# Replacements in an antibody Fv against 4-carboxymethyl-4-methylbutenolide mutase

Target, 4-carboxymethyl-4-methylbutenolide mutase from Pseudomonas reinekei (residues unprefixed): MIRILYLLVKPESMSHEQFRKECVVHFQMSAGMPGLHKYEVRLVAGNPTDTHVPYLDVGRIDAIGECWFASEEQYQVYMESDIRKAWFEHGKYFIGQLKPFVTEELV

Starting Fv (heavy chain H: and light chain L:, each numbered sequentially): VH: QVQLVQSGAEVKKPGASVKVSCKASGYTSTDAKMHWVRQAPGQGLEWMGRIYPDTGKTKYAPRLQDRVTMTRDTSTSTVYMELSSLRSEDTAVYYCARNEFMSFTFDYWGQGTTVTVSS VL: DVVMTQSPLSLPVTLGQPASISCKSSQSTDDFFLWFFLNWFQQRPGQSPRRLIYEVSNRDSGVPDRFSGSGSGTDFTLKISRVEAEDVGVYYCMQSLSLPRTFGQGTRLEIK

The predicted pose of the binder on its target:
Amino acid sequence: MIRILYLLVKPESMSHEQFRKECVVHFQMSAGMPGLHKYEVRLVAGNPTDTHVPYLDVGRIDAIGECWFASEEQYQVYMESDIRKAWFEHGKYFIGQLKPFVTEELV
Amino acid sequence: QVQLVQSGAEVKKPGASVKVSCKASGYTSTDAKMHWVRQAPGQGLEWMGRIYPDTGKTKYAPRLQDRVTMTRDTSTSTVYMELSSLRSEDTAVYYCARNEFMSFTFDYWGQGTTVTVSS
Amino acid sequence: DVVMTQSPLSLPVTLGQPASISCKSSQSTDDFFLWFFLNWFQQRPGQSPRRLIYEVSNRDSGVPDRFSGSGSGTDFTLKISRVEAEDVGVYYCMQSLSLPRTFGQGTRLEIK
């Protein structure tokens, strides 16, 4: 299973309330997406203040998205689909900044 | 230290078939995709297709899909491209090119195999 | 199929002078991940193609910093800040947004 994690920052011009609504729309648009096994999005609710390691200073993160793909071939199907391209056009309107991570399962 | 070593030059008559090999070394060959690209004399590059060496799954250029077959032998880390019903316009240098997983580019190319189709 | 159009097709340049090669795609790659899909290859006379630039602007290992790539949308550019004799060859852009992968026609760089 291939998993890509996304840190999302809303546009400055967009309210938090509007951003929340657009996240739900983006999730709904992911239904039936070619090659995509699963999509989740979570709003950042806060930052714990009691930690035993120094914090990484990344600024404000408003949401965390995640995509799952059953195989590299399915990732290629997804990336090449017109439905995915339209989905990313919606992303243009409600995502101010994006940082993707391709992850590897350690265990 | 990644190397892609292709089979030697071929001279063929129209209507014949040619099978070109590409042997991979310096990495685990099932951890990447392999593409084939050809170049007619004095011309640009034409993508022919791609194979997943781990599964053997293929995708071919629509122009060639009726005549091209790509296979692999995982025990020898070798992929093959076979082109049938050869025409004079199939005269070209044929390259294999490596494409790592989760990447959309070709980081290493074989030395090329010249195929000449003449009557 | 996405058509990639290069200009110029022939580029005579004086040694030490800059060179610029344009590549345009027939299909907008207005995906905000678009820059993952545009590549530049160099083919020296009698040699296999070599990757120069991937993801629009990332130089491959061992590529001199006089090479740079830029662009967005449908318009992309490869620049050589100071042309050297070893830069003679044909330069190709390639889109990898969709299959089939498609190349520009090539730009032949020569020293005049």
């Amino acid at each position: 299973m291939i998993r890509i994690l996304y840190l999302l920052v809303k546009p400055e011009s967009m309210s938090h309330e509007q951003f929340r609504k657009e996240c739900v729309v983006h999730f709904q648009m992911s239904a039936g997406m070619p090659g995509l096994h699963k999509y989740e999005v979570r709003l950042v609710a806060g930052n714990p203040t009691d930690t035993h390691v120094p914090y990484l200073d990344v600024g404000r993160i408003d949401a965390i998205g995640e995509c799952w793909f059953a195989s590299e071939e399915q990732y290629q199907v997804y990336m090449e689909s017109d439905i995915r391209k339209a989905w990313f056009e919606h992303g243009k309107y409600f995502i101010g900044q994006l940082k993707p991570f391709v992850t590897e399962e350690l265990v | 230290q990644v190397q892609l070593v292709q089979s030697g030059a071929e001279v063929k008559k129209p209507g014949a078939s040619v099978k070109v090999s590409c042997k991979a070394s310096g990495y685990t060959s099932t951890d990447a995709k392999m593409h084939w690209v050809r170049q007619a004399p004095g011309q640009g590059l034409e993508w022919m297709g791609r194979i997943y060496p781990d599964t053997g799954k293929t995708k071919y250029a629509p122009r060639l899909q009726d005549r091209v077959t790509m296979t692999r032998d995982t025990s020898t880390s070798t992929v093959y491209m076979e082109l049938s019903s050869l025409r004079s316009e199939d005269t070209a240098v044929y390259y294999c090119a490596r494409n790592e997983f989760m990447s959309f580019t070709f980081d290493y190319w074989g030395q090329g195999t010249t195929v000449t189709v003449s009557s | 199929d996405v058509v990639m159009t290069q200009s110029p097709l022939s580029l005579p340049v004086t040694l030490g002078q800059p060179a610029s090669i344009s590549c345009k795609s027939s299909q907008s790659t207005d995906d905000f991940f678009l820059w993952f899909f545009l590549n530049w290859f160099q083919q020296r006379p009698g040699q296999s193609p070599r990757r120069l630039i991937y993801e629009v602007s990332n130089r491959d290992s061992g590529v001199p910093d006089r090479f740079s790539g830029s662009g967005s949308g449908t318009d992309f550019t490869l620049k050589i800040s100071r042309v050297e004799a070893e830069d003679v060859g044909v330069y190709y852009c390639m889109q990898s947004l969709s299959l089939p992968r498609t190349f520009g026609q090539g730009t032949r760089l020569e020293i005049k």

All structures and binding outcomes here are computed predictions rather than measurements.

## Loops facing the target's helices

The first candidate combines H:Lys33 to Val (CDR-H1), L:Asp31 to Glu (CDR-L1) and L:Leu97 to Tyr (CDR-L3). It is predicted to bind more tightly than the starting Fv and becomes the parent sequence. The pose shifts: H:Val33 gives up a salt bridge to Glu72, while the longer L:Glu31 forms one with Arg84 and H:Arg50 another with Glu80. L:Tyr97 still rests against Lys85. The new pairs may outweigh the lost one, but no replacement can be credited alone.

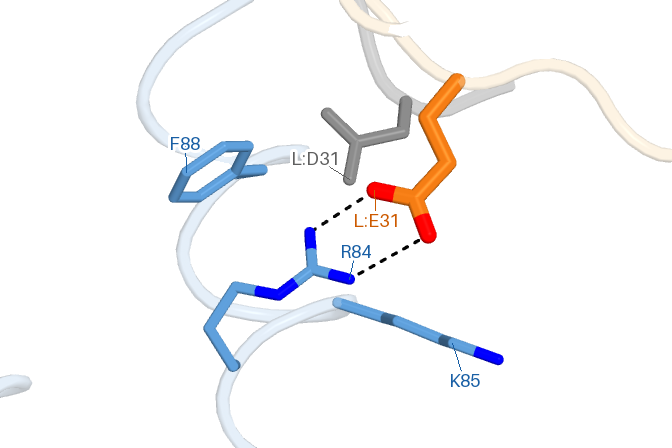
L:Asp31 to Glu, with the old side chain gray, the new one orange, and target Arg84, Lys85 and Phe88 blue. Dashes in these pictures mark polar contacts in a single prediction; only those that persist from model to model count as bonds in the text.

H:Asp54 to His (CDR-H2) with H:Phe104 to His (CDR-H3) produces essentially unaltered predicted binding, and neither is kept. H:His54, like the aspartate, makes no lasting contact. H:His104 retains Tyr75 and Met79 but leaves Gln76 and Glu80, suggesting that some of the phenylalanine's packing is dispensable.

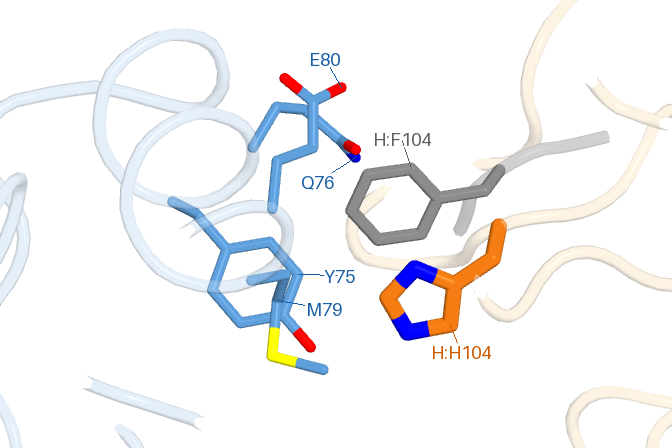
H:Phe104 to His, with target Tyr75, Gln76, Met79 and Glu80.

Between the parent sequence and a candidate carrying L:Glu31 to Arg and L:Phe33 to Tyr in CDR-L1, the better predicted binder is the parent. The candidate cannot be placed reliably on the target. Arginine would plausibly repel Arg84, the glutamate's partner, and a hydroxyl may be unwelcome where phenylalanine meets the nonpolar Ile95 and Leu98.

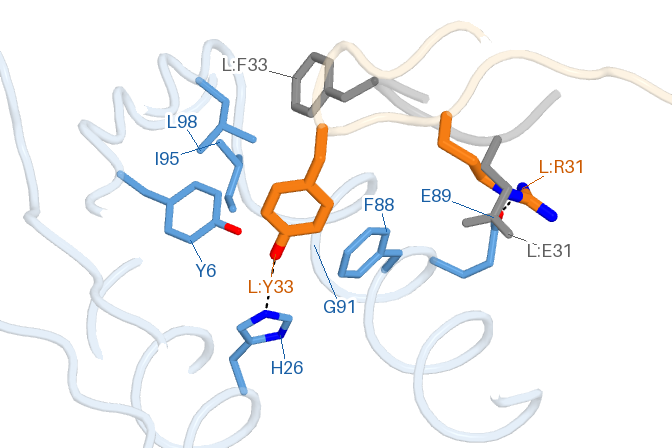
L:Phe33 to Tyr and L:Glu31 to Arg, with target residues including Phe88, Glu89, Ile95 and Leu98.

For H:Met102 to Leu (CDR-H3) with L:Tyr97 to Phe, computed binding is slightly weaker, and the parent sequence stays. H:Leu102 loses Ile4 but keeps Ile2, Tyr75, target Val102 and a backbone hydrogen bond to Glu72. L:Phe97 disengages from Lys85, and nearby L:Leu99 and L:Arg101 release Glu80, so a loosened CDR-L3 may account for the difference.

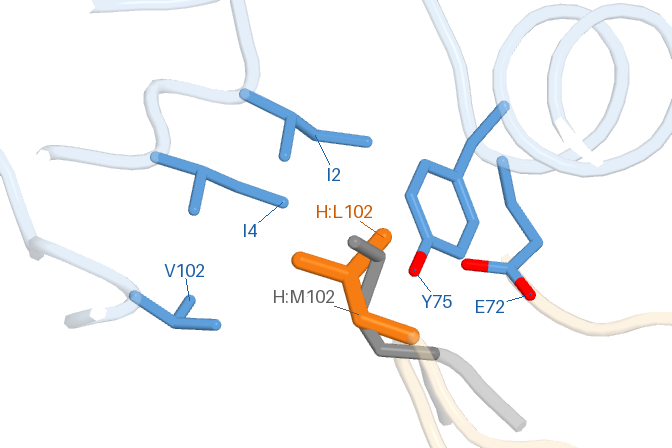
H:Met102 to Leu, with target Ile2, Ile4, Glu72, Tyr75 and Val102.

## Surfaces around Glu73 and Phe88

With H:Tyr52 to Leu and H:Asp54 to Gly in CDR-H2, the modelled interface is likely better than that of the parent sequence, and both are carried forward. Leucine lies against Glu73 as tyrosine does, while H:Gly54 and H:Thr55 gain backbone hydrogen bonds to it. Less bulk, less negative charge and a more flexible backbone may let the loop settle on this acidic helix.

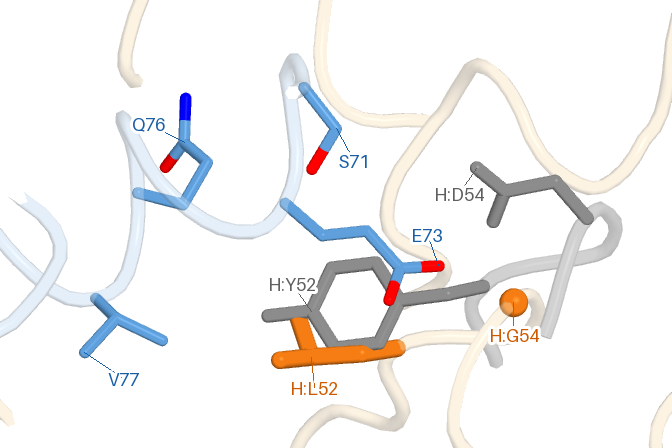
H:Tyr52 to Leu and H:Asp54 to Gly, with target Ser71, Glu73, Gln76 and Val77.

The candidate with H:Phe101 to Tyr (CDR-H3) and L:Phe32 to Asp (CDR-L1) is predicted to bind slightly more loosely and is set aside. H:Tyr101 preserves contact with Ile2 and Glu72. L:Asp32 leaves Gly91, Lys92 and Ile95 for Phe88 and a salt bridge with Arg84, which L:Glu31 loses. Both carboxylates now approach Glu89, probably at an electrostatic cost.

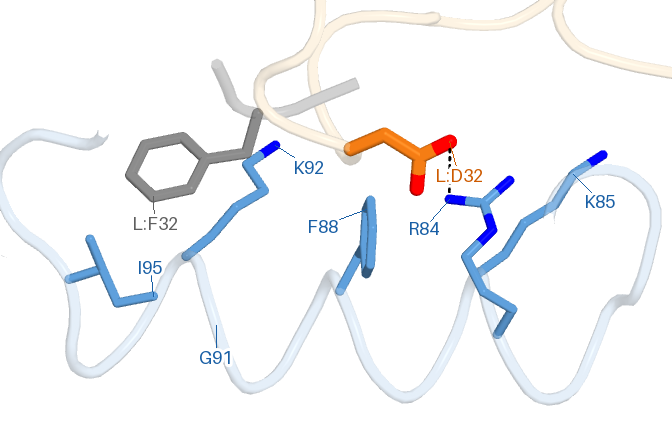
L:Phe32 to Asp, with target residues including Arg84, Phe88, Gly91, Lys92 and Ile95.

H:Phe101 to Asn with H:Phe104 to Ile produces weaker predicted binding, leaving the parent sequence in place. H:Asn101 loses Ile2 and only grazes Glu72, while H:Ile104 keeps Met79 but not Tyr75 or Gln76. A short polar amide probably covers Ile2 poorly, although the two effects cannot be separated.

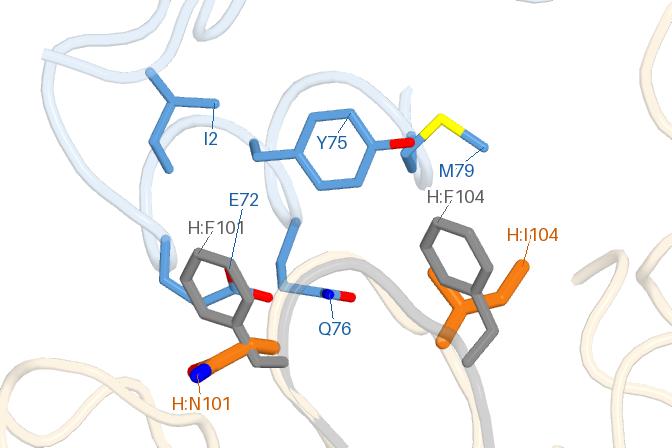
H:Phe104 to Ile and H:Phe101 to Asn, with target Ile2, Glu72, Tyr75, Gln76 and Met79.

Between the parent sequence and a candidate combining H:Asp31 to His (CDR-H1), H:Arg50 to Lys (CDR-H2) and L:Tyr97 to Trp, the parent is expected to bind better. H:His31 remains peripheral, and H:Lys50 keeps the Glu80 salt bridge while adding a hydrogen bond to Gln76. However, L:Trp97 lacks the backbone hydrogen bond to Lys85, and H:Gly54 and H:Thr55 lose theirs to Glu73. A new salt bridge from H:Lys57 to Glu73 apparently does not compensate.

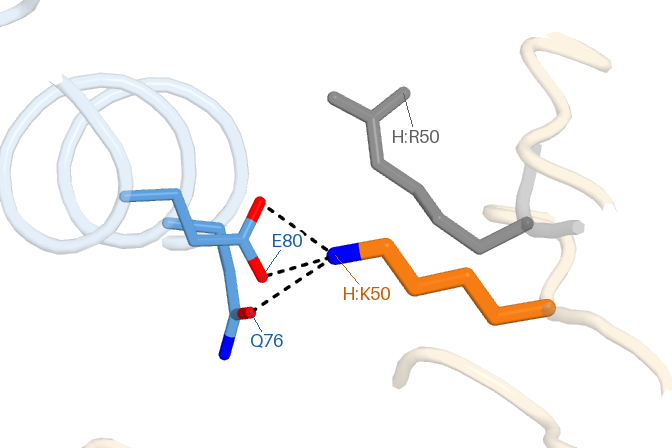
H:Arg50 to Lys, with target Gln76 and Glu80.

For H:Gly54 to Lys with H:Phe101 to Asn, computed binding is weaker, and neither is retained. The pose is too uncertain for new contacts to be assigned. Lysine may disturb the backbone that bonds to Glu73, and asparagine may again forfeit the ring's packing against Ile2 and Glu72.

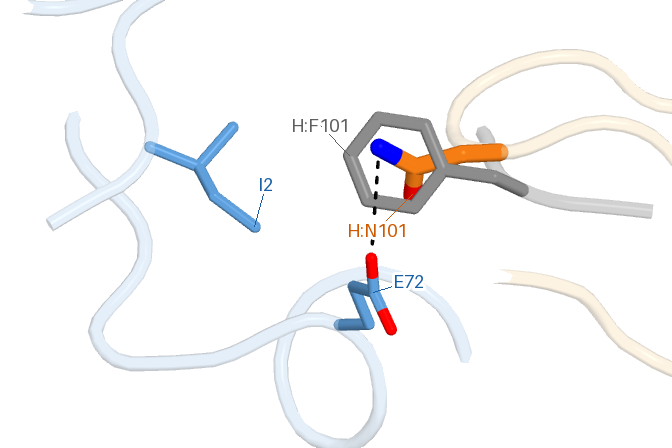
H:Phe101 to Asn, with target Ile2 and Glu72.

With L:Phe32 to Tyr alone, the modelled interface is likely worse, so phenylalanine stays. Tyrosine keeps Gly91 and Lys92, trades Ile95 for Leu98 and hydrogen-bonds to the backbone of Phe88, while L:Leu34 loses contact with Phe88. Accommodating the hydroxyl appears to cost more than its hydrogen bond returns.

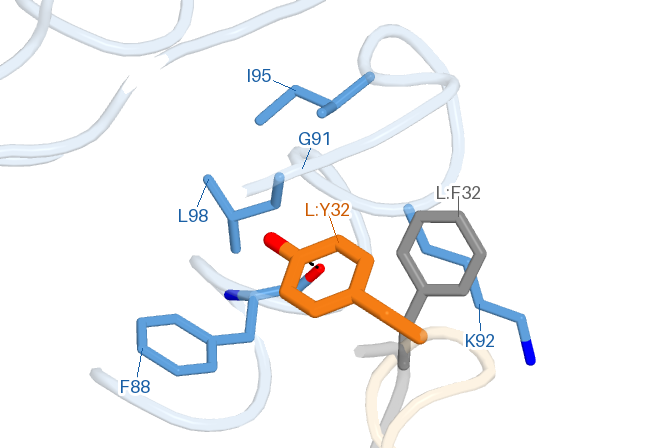
L:Phe32 to Tyr, with target Phe88, Gly91, Lys92, Ile95 and Leu98.

## Heavy-chain loops along the Glu72–Glu80 helix

The candidate with H:Met102 to Leu and H:Phe104 to Thr is predicted to bind far more tightly and becomes the parent sequence. Leucine again keeps all the methionine's partners except Ile4. Threonine merely brushes Met79, where the ring covers Tyr75, Gln76 and Met79. The contacts do not explain so large a gain. Relief of crowding is possible, and since H:Leu102 also occurs in a slightly poorer candidate, any benefit from it seems to depend on context.

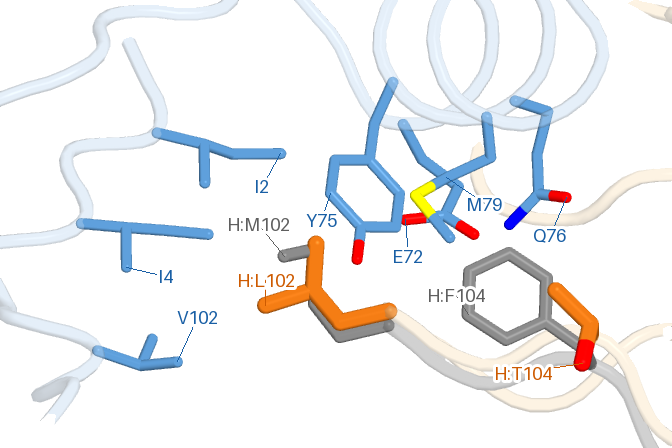
H:Met102 to Leu and H:Phe104 to Thr, with target residues including Ile2, Tyr75, Met79 and Val102.

H:Thr55 to Glu in CDR-H2 produces tighter predicted binding and is adopted. The backbone hydrogen bond to Glu73 persists, while the side-chain bond moves from Glu73 to Gln74. The longer reach apparently outweighs the close approach of two negative charges, H:Glu55 and Glu73.

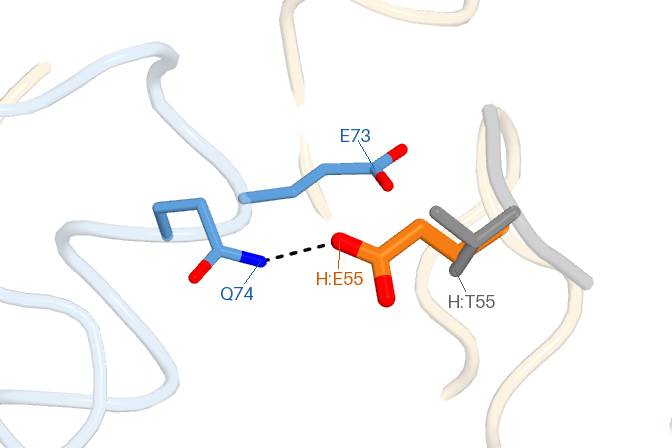
H:Thr55 to Glu, with target Glu73 and Gln74.

Between the parent sequence and a candidate with H:Pro53 to Ala (CDR-H2) and L:Ser98 to Glu (CDR-L3), the prediction slightly favors the parent, which is kept. Two glancing contacts become a backbone hydrogen bond from H:Ala53 to Glu73 and a salt bridge from L:Glu98 to Lys85. These gains may be cancelled elsewhere, as H:Leu102 and L:Tyr97 lose their backbone hydrogen bonds and H:Asp31 nears the like-charged Glu72.

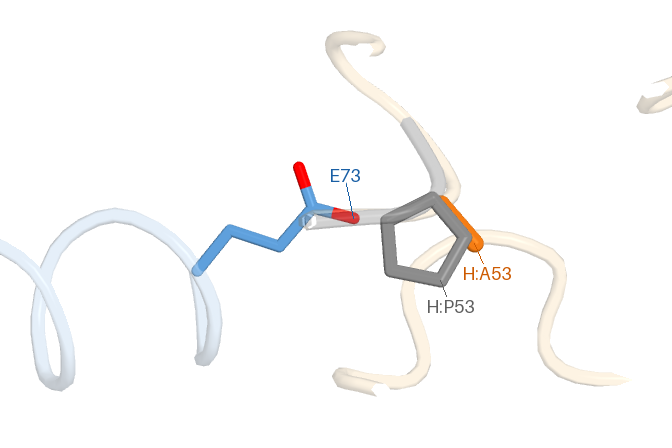
H:Pro53 to Ala, with target Glu73.

For H:Asp107 to Leu at the base of CDR-H3, computed binding is weaker, and aspartate stays. Neither side chain steadily touches the target, yet H:Glu55 loses Gln74, H:Lys59 loses Glu80 and H:Phe101 loses Ile2. The aspartate may act indirectly by supporting the loop's shape.

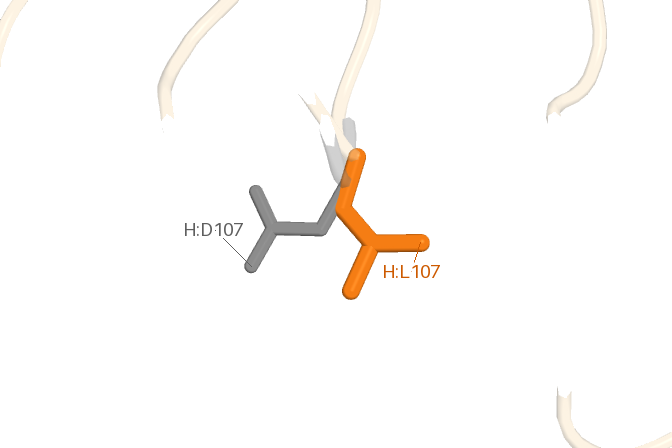
H:Asp107 to Leu, with no target residue close enough to be drawn.

## The whole interface

The best design carries H:Val33, H:Leu52, H:Gly54, H:Glu55, H:Leu102, H:Thr104, L:Glu31 and L:Tyr97. It is predicted to bind far better than the starting Fv, through a confidently modelled interface.

Its sequence: VH: QVQLVQSGAEVKKPGASVKVSCKASGYTSTDAVMHWVRQAPGQGLEWMGRILPGEGKTKYAPRLQDRVTMTRDTSTSTVYMELSSLRSEDTAVYYCARNEFLSTTFDYWGQGTTVTVSS VL: DVVMTQSPLSLPVTLGQPASISCKSSQSTDEFFLWFFLNWFQQRPGQSPRRLIYEVSNRDSGVPDRFSGSGSGTDFTLKISRVEAEDVGVYYCMQSYSLPRTFGQGTRLEIK

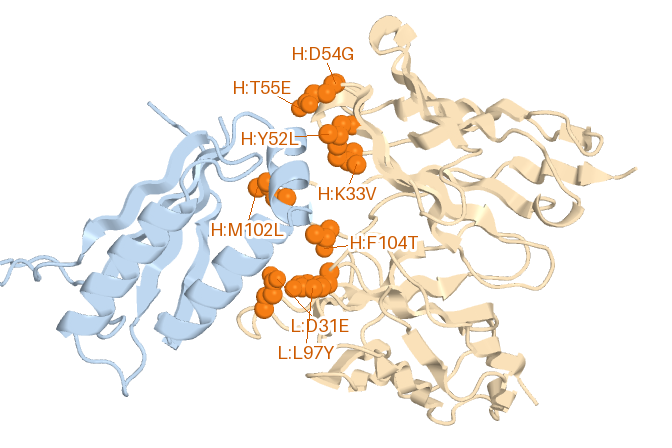
The final complex, with the target pale blue, the binder pale orange and side chains that differ from the start as orange spheres.

Along the acidic helix, the predictions favor a compact CDR-H2, with H:Leu52 and the backbones of H:Gly54 and H:Glu55 against Glu73 and the H:Glu55 side chain reaching Gln74. Basic H:Arg50 and H:Lys59 pair with Glu80. Hydrophobic H:Phe101 and H:Leu102 cover strand residue Ile2, and small H:Thr104 is favored in combination with that leucine.

In the light chain, they favor acidic L:Glu31 opposite Arg84, L:Tyr97 against Lys85, and the nonpolar ring of L:Phe32 among Phe88, Gly91, Lys92, Ile95 and Leu98.

The clearest things to avoid are a hydroxyl on L:Phe32 and leucine in place of H:Asp107. Combined replacements also argue, less directly, against H:Asn101, H:Lys54, L:Arg31 and L:Asp32, and against gaining salt bridges at the expense of backbone hydrogen bonds.